# Reshaping a minibinder against an ArsR family regulator

An asparagine sits on a strand in the middle of this binding site, with an amide side chain that can both donate and accept hydrogen bonds. It belongs to an ArsR family transcriptional regulator, the target of a 72-residue minibinder. All structures and binding effects described here come from computation, and none from measurement.

Target sequence: MSDYLEKRVKPIRRAIILGFLERSKAYTSNADILMSVINGTPDGVTAYYSEVVEDLRWLEEKGYVVLNGLNTIVVEATPAGRRIARRENVDPGIARDTPEV

Starting binder: NDEDEDEEEVPDENGKTKRDYRMLFKMEGEVSQALRIVEAALKAQGGKSPFLKLLASILTIIKFILLILIFQ

Co-folded model of the target and the binder:
């Protein structure tokens, strides 16, 4: 069960986060909008707010985003995170696959 | 730090800079968090408080306005 979460679900959520940030104004969003984006994506993956925050902390630790705020979390993609979103680099913790390709 | 730093001060077609969008995203997030607190309080009171219902409605409207400003 935890292997499925780590190997399938979390990488998909992280990819959705970075992909949305690349398409967002100033490459910026917040945790609430990102949760809505994940839950509105028709891939069967859903997330509670705390799970979105966990994914954001993982992305920050890897250097893919910058997080600002304690209660309200504003999220901005870094150049490294943007390279992942544009498929110019890869990370095994972030899904590369889009159904369309 | 490079050419991307110039974009922080350049307004887009809606007259907004990158700094403006960061502020809008911060404001939207604060309203969303406030709304979650009000909704939790409503649930704890069985959904019967007219004051909390009104407050939730006001916060929802403000959230919608902020989302329009962000994605316009």
């Amino acid at each position: 069960m935890s292997d499925y979460l780590e190997k399938r679900v979390k990488p998909i959520r992280r990819a959705i986060i970075l992909g949305f940030l690349e398409r967002s104004k100033a490459y910026t969003s917040n945790a609430d909008i990102l949760m809505s984006v994940i839950n509105g994506t028709p891939d069967g993956v859903t997330a509670y707010y705390s799970e979105v925050v966990e994914d954001l902390r993982w992305l920050e630790e890897k250097g893919y985003v910058v997080l600002n705020g304690l209660n309200t979390i504003v999220v901005e993609a870094t150049p490294a995170g943007r390279r992942i979103a544009r498929r110019e680099n890869v990370d095994p913790g972030i899904a590369r696959d889009t159904p369309e390709v | 730090n490079d050419e991307d730093e110039d974009e922080e001060e350049v307004p887009d077609e809606n007259g907004k800079t990158k700094r403006d969008y960061r502020m809008l995203f911060k404001m939207e997030g604060e309203v969303s968090q406030a709304l979650r607190i009000v909704e939790a309080a409503l649930k704890a009171q069985g959904g019967k408080s007219p004051f909390l219902k009104l407050l939730a409605s006001i916060l929802t409207i403000i959230k919608f306005i902020l989302l329009i400003l962000i994605f316009q």

That asparagine is the target's Asn30. Around it lie the target's Thr28, Ser29, Val74 and Glu76 on strands, Asp32 and Ile33 on a helix, and Lys25, Ala26, Asn71 and Thr72 in loops. The binder meets them mostly with its first helix, while Leu67 and Phe71 contribute from its second.

Each mutant carries one or more replacements in the binder and is compared with the template, the best design up to that point.

## K26Q

K26Q is predicted to be neutral. The binder's Lys26, on the first helix, rests against the target's Val74, and glutamine keeps that contact while also reaching Thr72. Both side chains have a hydrocarbon stem, which may be all the valine needs. The template stays the same.

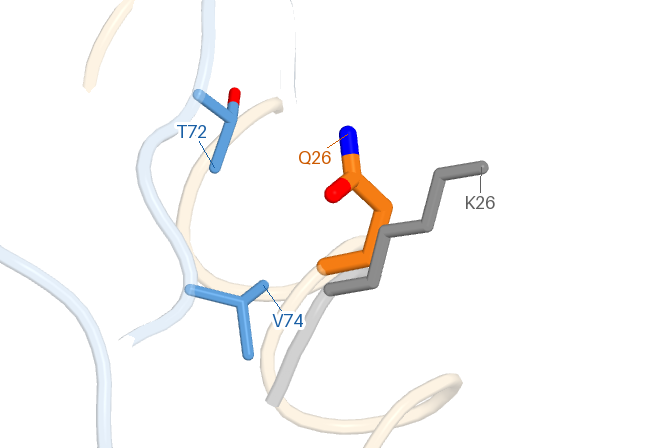
K26Q beside the target's Thr72 and Val74, with the old side chain in gray, the new one in orange and target residues in blue. Here and below, any dashes link polar atoms that lie close in one sampled model; the text goes by what most predictions agree on, which may be fewer bonds.

## T17S

With T17S, computed binding is essentially unchanged. Position 17 lies in a binder loop, where neither threonine nor serine makes lasting contact with the target, so the lost methyl group probably has little to do. Thr17 stays.

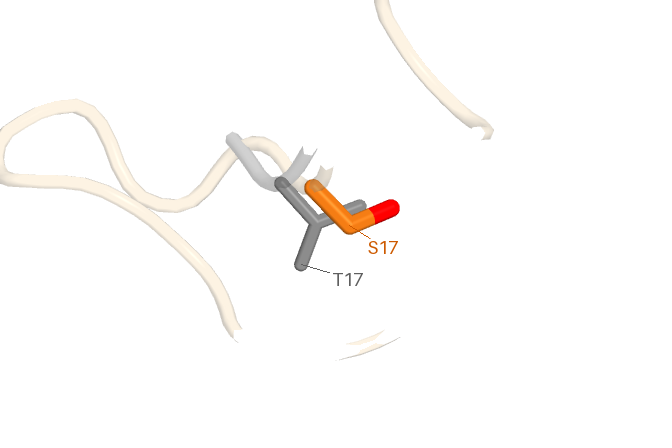
T17S, with no target residue near enough to be drawn.

## K26Q, G29A and F71M

Together, K26Q, G29A and F71M have a neutral predicted effect. The binder's Gln26 hydrogen-bonds to the target's Thr72, and Ala29 fits against the target's Asn30 and Thr72, which glycine only grazed. However, Met71 gives up the phenylalanine's contact with the target's Phe20, and the binder's Gln33 loses its hydrogen bond to the target's Asn71 backbone. Gains and losses may cancel, and none of the replacements is kept.

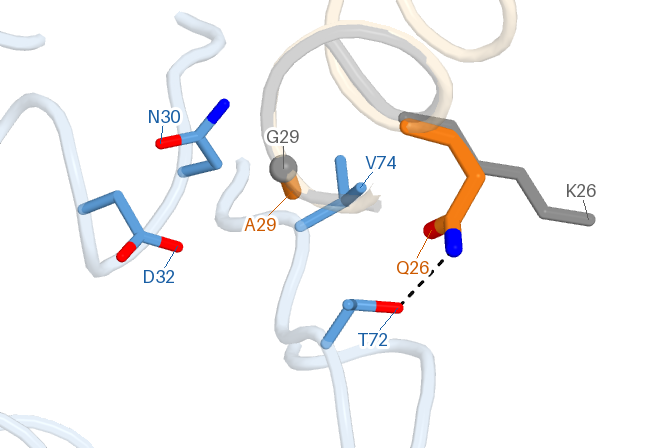
G29A and K26Q with the target's Asn30, Asp32, Thr72 and Val74.

## E13G, F25Y and E30P

Combining E13G, F25Y and E30P is predicted to be strongly deleterious. The mutant cannot be placed reliably on the target, so only the old contacts offer clues. The binder's Glu13 is peripheral, but its Phe25 lies against the target's Thr28, Ser29 and Ile33, and its Glu30 backbone hydrogen-bonds to the target's Thr72. Proline could distort the first helix, and tyrosine's hydroxyl could crowd the site. The mutant is discarded without singling out a cause.

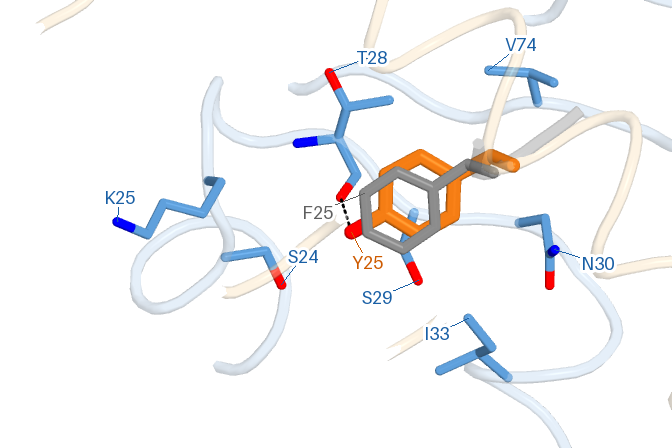
F25Y among target residues including Thr28, Ser29, Asn30 and Ile33.

## E13K, K18H and G29A

For E13K, K18H and G29A, the predicted effect is positive. The binder's Ala29 again settles against the target's Asn30 and Thr72, and His18 keeps the lysine's contact with the target's Ala26. Lys13, in a loop, has no lasting partner, and the binder's Gln33 again loses its bond to the target's Asn71.

Alanine favors a helix more than glycine does and adds a little contact surface, which makes it a plausible contributor. It also appeared in a neutral mutant, though, so the credit stays with the group. All three replacements enter the template.

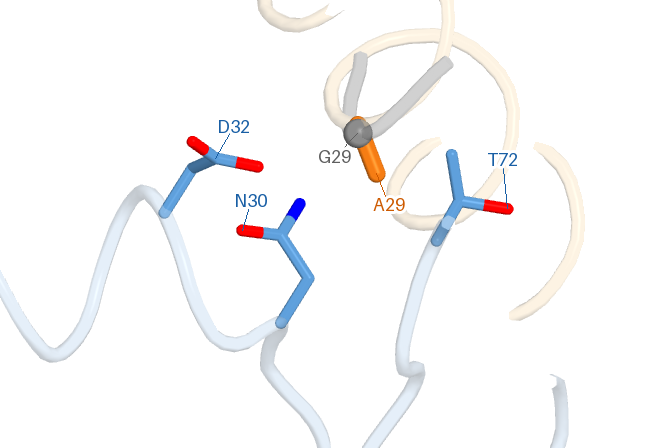
G29A next to the target's Asn30, Asp32 and Thr72.

## D12G, H18L and R36N

Predicted affinity falls sharply with D12G, H18L and R36N, and no dependable binding mode emerges. In the template, the binder's Asp12 brushes the target's Lys25, His18 touches the target's Ala26, and Arg36 forms a salt bridge with the target's Asp32. Asparagine is too short and lacks the charge to reproduce that bridge. This is a likely cost, though the other replacements may share the blame. The template is unchanged.

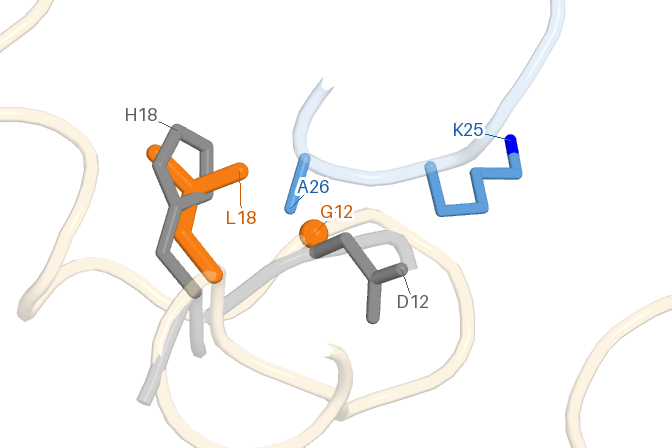
H18L and D12G near the target's Lys25 and Ala26.

## R22M

On its own, R22M is predicted to diminish binding. The binder's Arg22, on the first helix, forms a salt bridge with the target's Glu76, which uncharged methionine cannot do. The mutant's placement is uncertain, but a reasonable inference is that Glu76 is left without a positive partner. Arg22 remains in the template.

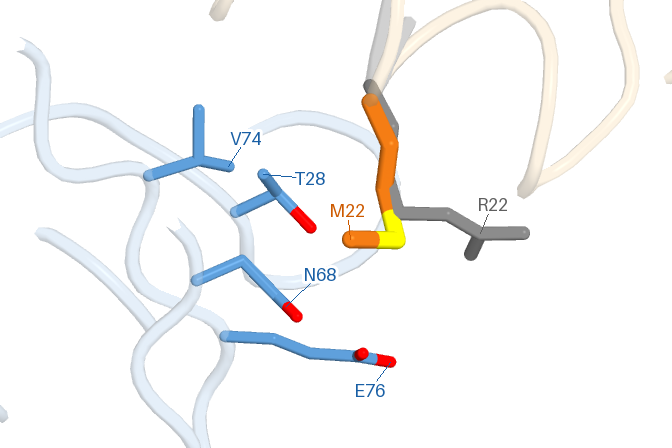
R22M with the target's Thr28, Asn68, Val74 and Glu76.

## F71P

F71P makes computed binding go down steeply. The binder's Phe71 sits at the end of the second helix, against the target's Phe20, and the proline mutant has no trustworthy docked structure. Methionine here was tolerated in a neutral mutant, so losing the aromatic ring seems an incomplete explanation. Proline's constraint on the backbone may matter more, and it is not adopted.

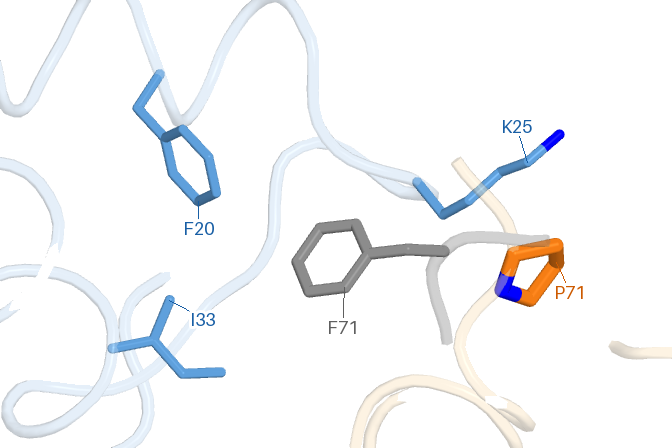
F71P beside the target's Phe20, Lys25 and Ile33.

## F25N

F25N is predicted to boost binding. The binder's Phe25 lies across the target's Thr28, Ser29 and Ile33 while its backbone hydrogen-bonds to the target's Asn30. Asparagine keeps the backbone bond and the contacts with Thr28 and Ser29, exchanges Ile33 for Val74, and adds a side-chain hydrogen bond to Asn30.

A large hydrophobic ring can look like a natural anchor, but this stretch of strand is polar and appears better served by a small amide. The gain comes even though the binder's Glu8 now approaches the like-charged Glu76 of the target. Asn25 joins the template.

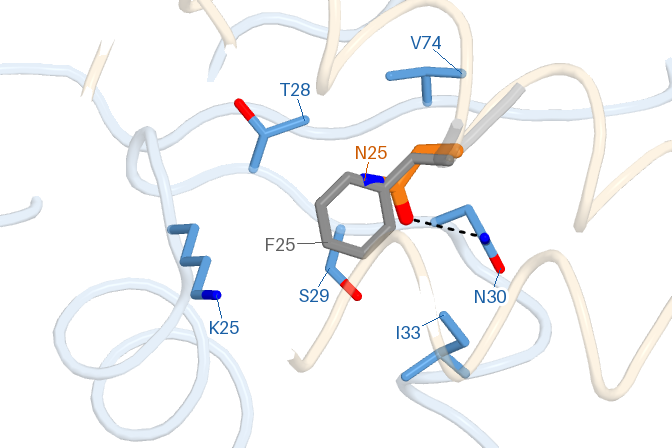
F25N among target residues including Thr28, Ser29, Asn30, Ile33 and Val74.

## D4T, D6P and E28R

The predicted effect of D4T, D6P and E28R is strongly negative, and the mutant finds no reliable position on the target. In the binder's leading loop, Asp4 had a salt bridge with the target's Arg82, while Asp6 had no steady partner. On the first helix, Glu28 hydrogen-bonded to the target's Asn30 and leaned on Ile33.

Arginine might seem attractive because Glu28 sits near the target's negative Asp32. Any such benefit may be outweighed by a poorer fit at Asn30 or by the loop changes. None is carried forward.

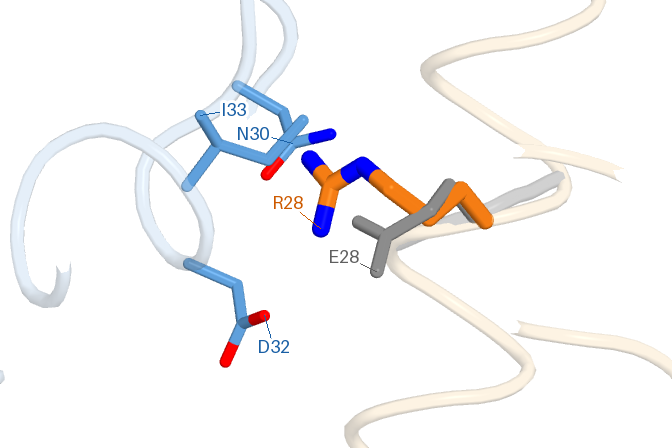
E28R, laid onto the template's pose, with the target's Asn30, Asp32 and Ile33.

## D4I, Y21W and N25T

Predicted affinity falls when D4I, Y21W and N25T are combined. The binder's Trp21 touches the target's Lys25 and Ala26 just as tyrosine did, while Ile4 loses the salt bridge to the target's Arg82. The binder's Thr25 retains the backbone bond to the target's Asn30, but not the side-chain bond. Either lost polar interaction could account for the decline, and the template stands.

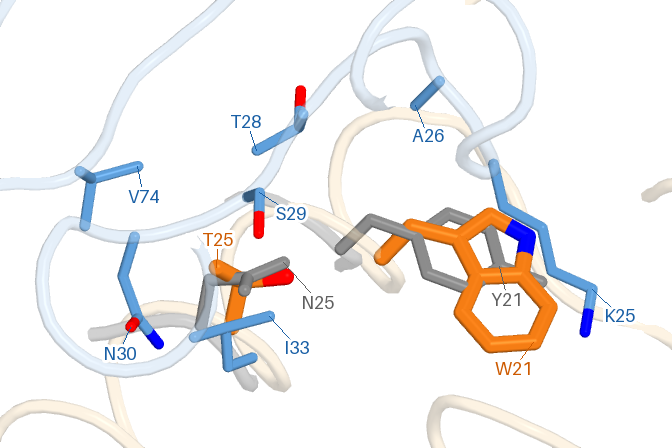
N25T and Y21W with target residues including Lys25, Ala26, Thr28, Ser29 and Asn30.

## N25D

N25D alone is predicted to be highly deleterious. The binder shifts on the target, and Asp25 keeps only the contact with the target's Ser29 and the backbone bond to Asn30. The side-chain hydrogen bond is gone, as are the contacts with the target's Thr28 and Val74.

Aspartate has nearly the shape of asparagine, so chemistry is the likely reason. It cannot donate a side-chain hydrogen bond, and its charge is costly to shield from water. Uncharged phenylalanine, which also lacks a donor, fared better, pointing to the charge as a particular problem. Asn25 stays.

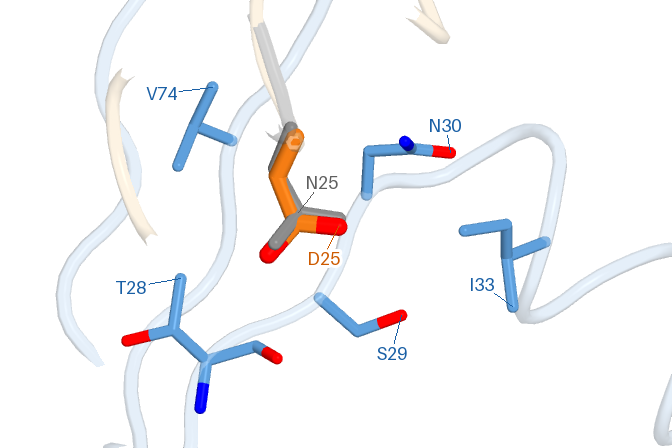
N25D with the target's Thr28, Ser29, Asn30, Ile33 and Val74.

## R22K, N25Y and E28L

Computed binding drops a long way with R22K, N25Y and E28L, leaving no credible model of the complex. The binder's Lys22 could in principle still pair with the target's Glu76. Tyr25 and Leu28, however, replace the side chains that hydrogen-bond to the target's Asn30. Stripping that residue of its partners is a plausible cause, though it is not isolated here. The mutant is set aside.

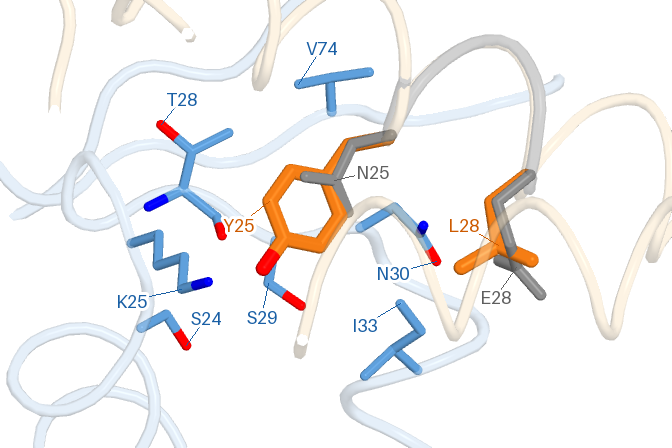
N25Y and E28L, laid onto the template's pose, near target residues including Thr28, Ser29, Asn30 and Ile33.

## D4A, R22I and E30K

The combination of D4A, R22I and E30K has a negative predicted effect. The binder's Lys30 touches the target's Thr72 as glutamate did, but Ala4 and Ile22 give up the salt bridges to the target's Arg82 and Glu76, respectively. The binder's His18 picks up a hydrogen bond to Glu76, apparently not enough to compensate. The template does not change.

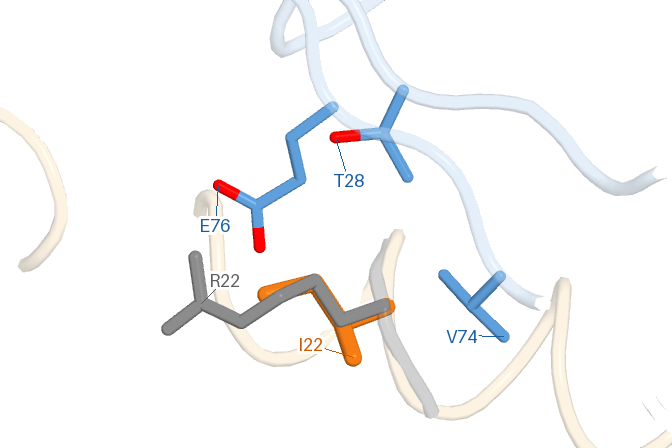
R22I beside the target's Thr28, Val74 and Glu76.

## D2N, E28R and I70V

D2N, E28R and I70V are predicted to diminish binding greatly, and where the mutant would sit is unclear. The binder's Asp2 had no steady contact, and its Ile70 only skimmed the target's Lys25 and Ile33. That leaves the loss of Glu28, with its hydrogen bond to the target's Asn30, as the main suspect. Both mutants containing E28R fare badly, although it never appears alone. Glu28 is retained.

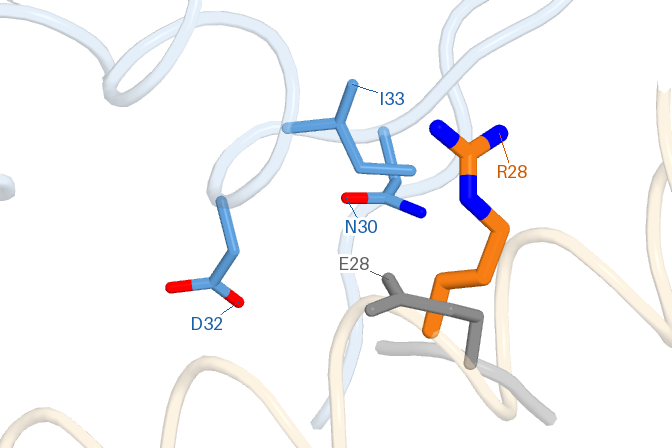
E28R with the target's Asn30, Asp32 and Ile33.

## H18K, R22M and F71M

Predicted affinity rises with H18K, R22M and F71M. The binder's restored Lys18 keeps the contact with the target's Ala26 and forms a salt bridge with Glu76, while Met22 settles against the target's Val74. Met71 leaves the target's Phe20 and Ile33 and only grazes Lys25.

Elsewhere, the binder's Asn25 gains a hydrogen bond to the target's Thr28, and its Gln33 bonds to the target's Asp32 and the Asn71 backbone. The binder's Glu8 no longer sits close to Glu76, and its Lys26 leaves Val74.

R22M alone was predicted to be deleterious on an earlier template, so context matters. Lys18 may take over the charge pairing and free position 22 for a hydrophobic role, though no mutant tests that pair by itself. All three replacements enter the template.

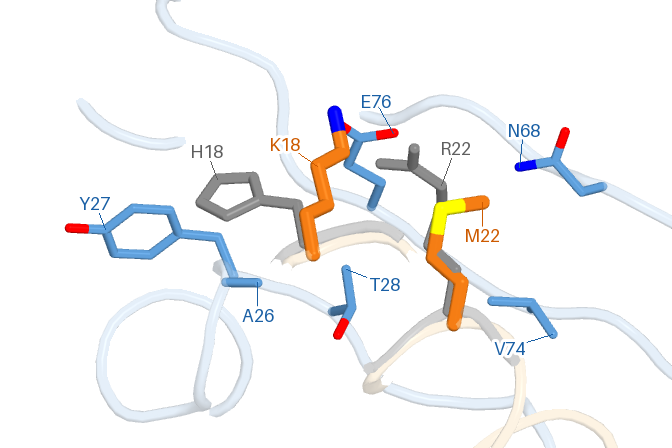
H18K and R22M with target residues including Ala26, Thr28, Val74 and Glu76.

## K18Q, Y21E and E30L

With K18Q, Y21E and E30L, computed binding goes down dramatically, and no convincing complex is predicted. The binder's Gln18 lacks the charge that paired with the target's Glu76, and Glu21 removes the ring that lay against the target's Lys25 and Ala26. The binder's Glu30 had only slight contact with the target's Thr72, so the first two replacements are the likelier causes. The template is kept.

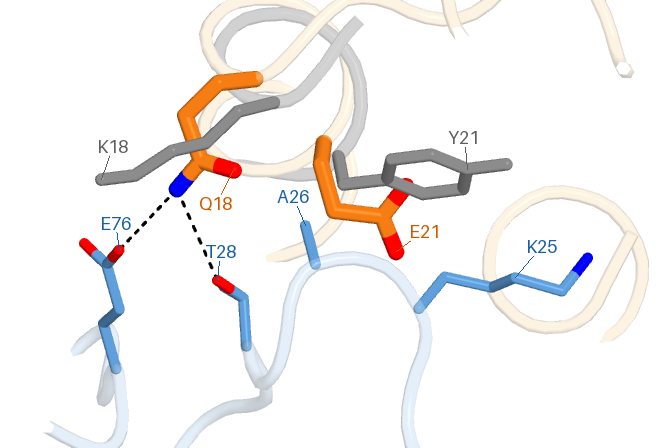
Y21E and K18Q with the target's Lys25, Ala26, Thr28 and Glu76.

## What this target wants

The best design is the H18K, R22M and F71M mutant. It differs from the start by E13K, R22M, F25N, G29A and F71M, has a confidently modelled interface, and is predicted to bind far better.

Final binder: NDEDEDEEEVPDKNGKTKRDYMMLNKMEAEVSQALRIVEAALKAQGGKSPFLKLLASILTIIKFILLILIMQ

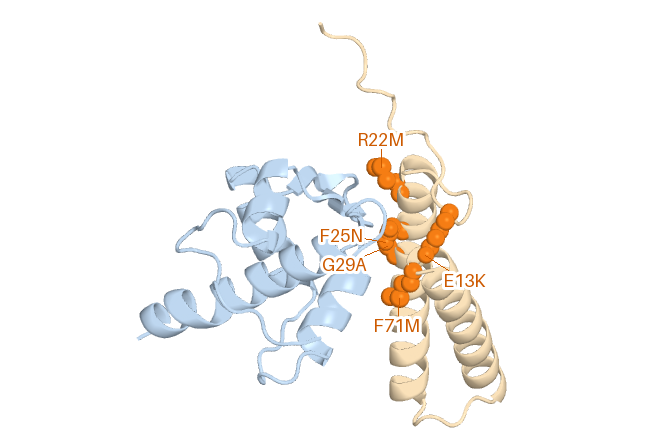
The whole final complex, with the target in pale blue, the binder in pale orange and side chains that differ from the start as orange spheres.

The predictions favor a first helix that satisfies the target's polar center. The clearest preference is for asparagine at binder position 25, where a small, neutral amide hydrogen-bonds with the target's Thr28 and Asn30. The binder's Glu28 also bonds to Asn30, and its Ala29 fits against Asn30 and Thr72.

On either side, the models favor positive partners for the target's acids: the binder's Arg36 for Asp32, and its Lys18 or Arg22 for Glu76. With Lys18 in that role, Met22 can cover the target's Val74. The binder's Tyr21 supplies a ring for the target's Lys25 and Ala26, its Leu67 a hydrophobic partner for Ile33, and its Gln33 an amide for Asp32 and the Asn71 backbone. Binder positions 17 and 26 tolerate the conservative replacements tried.

The predictions argue most directly against aspartate at binder position 25, proline at 71, and leaving the target's Glu76 without a positive partner. Evidence from combined replacements also counsels against tyrosine at binder position 25, proline at 30, and giving up the binder's Glu28 or Arg36.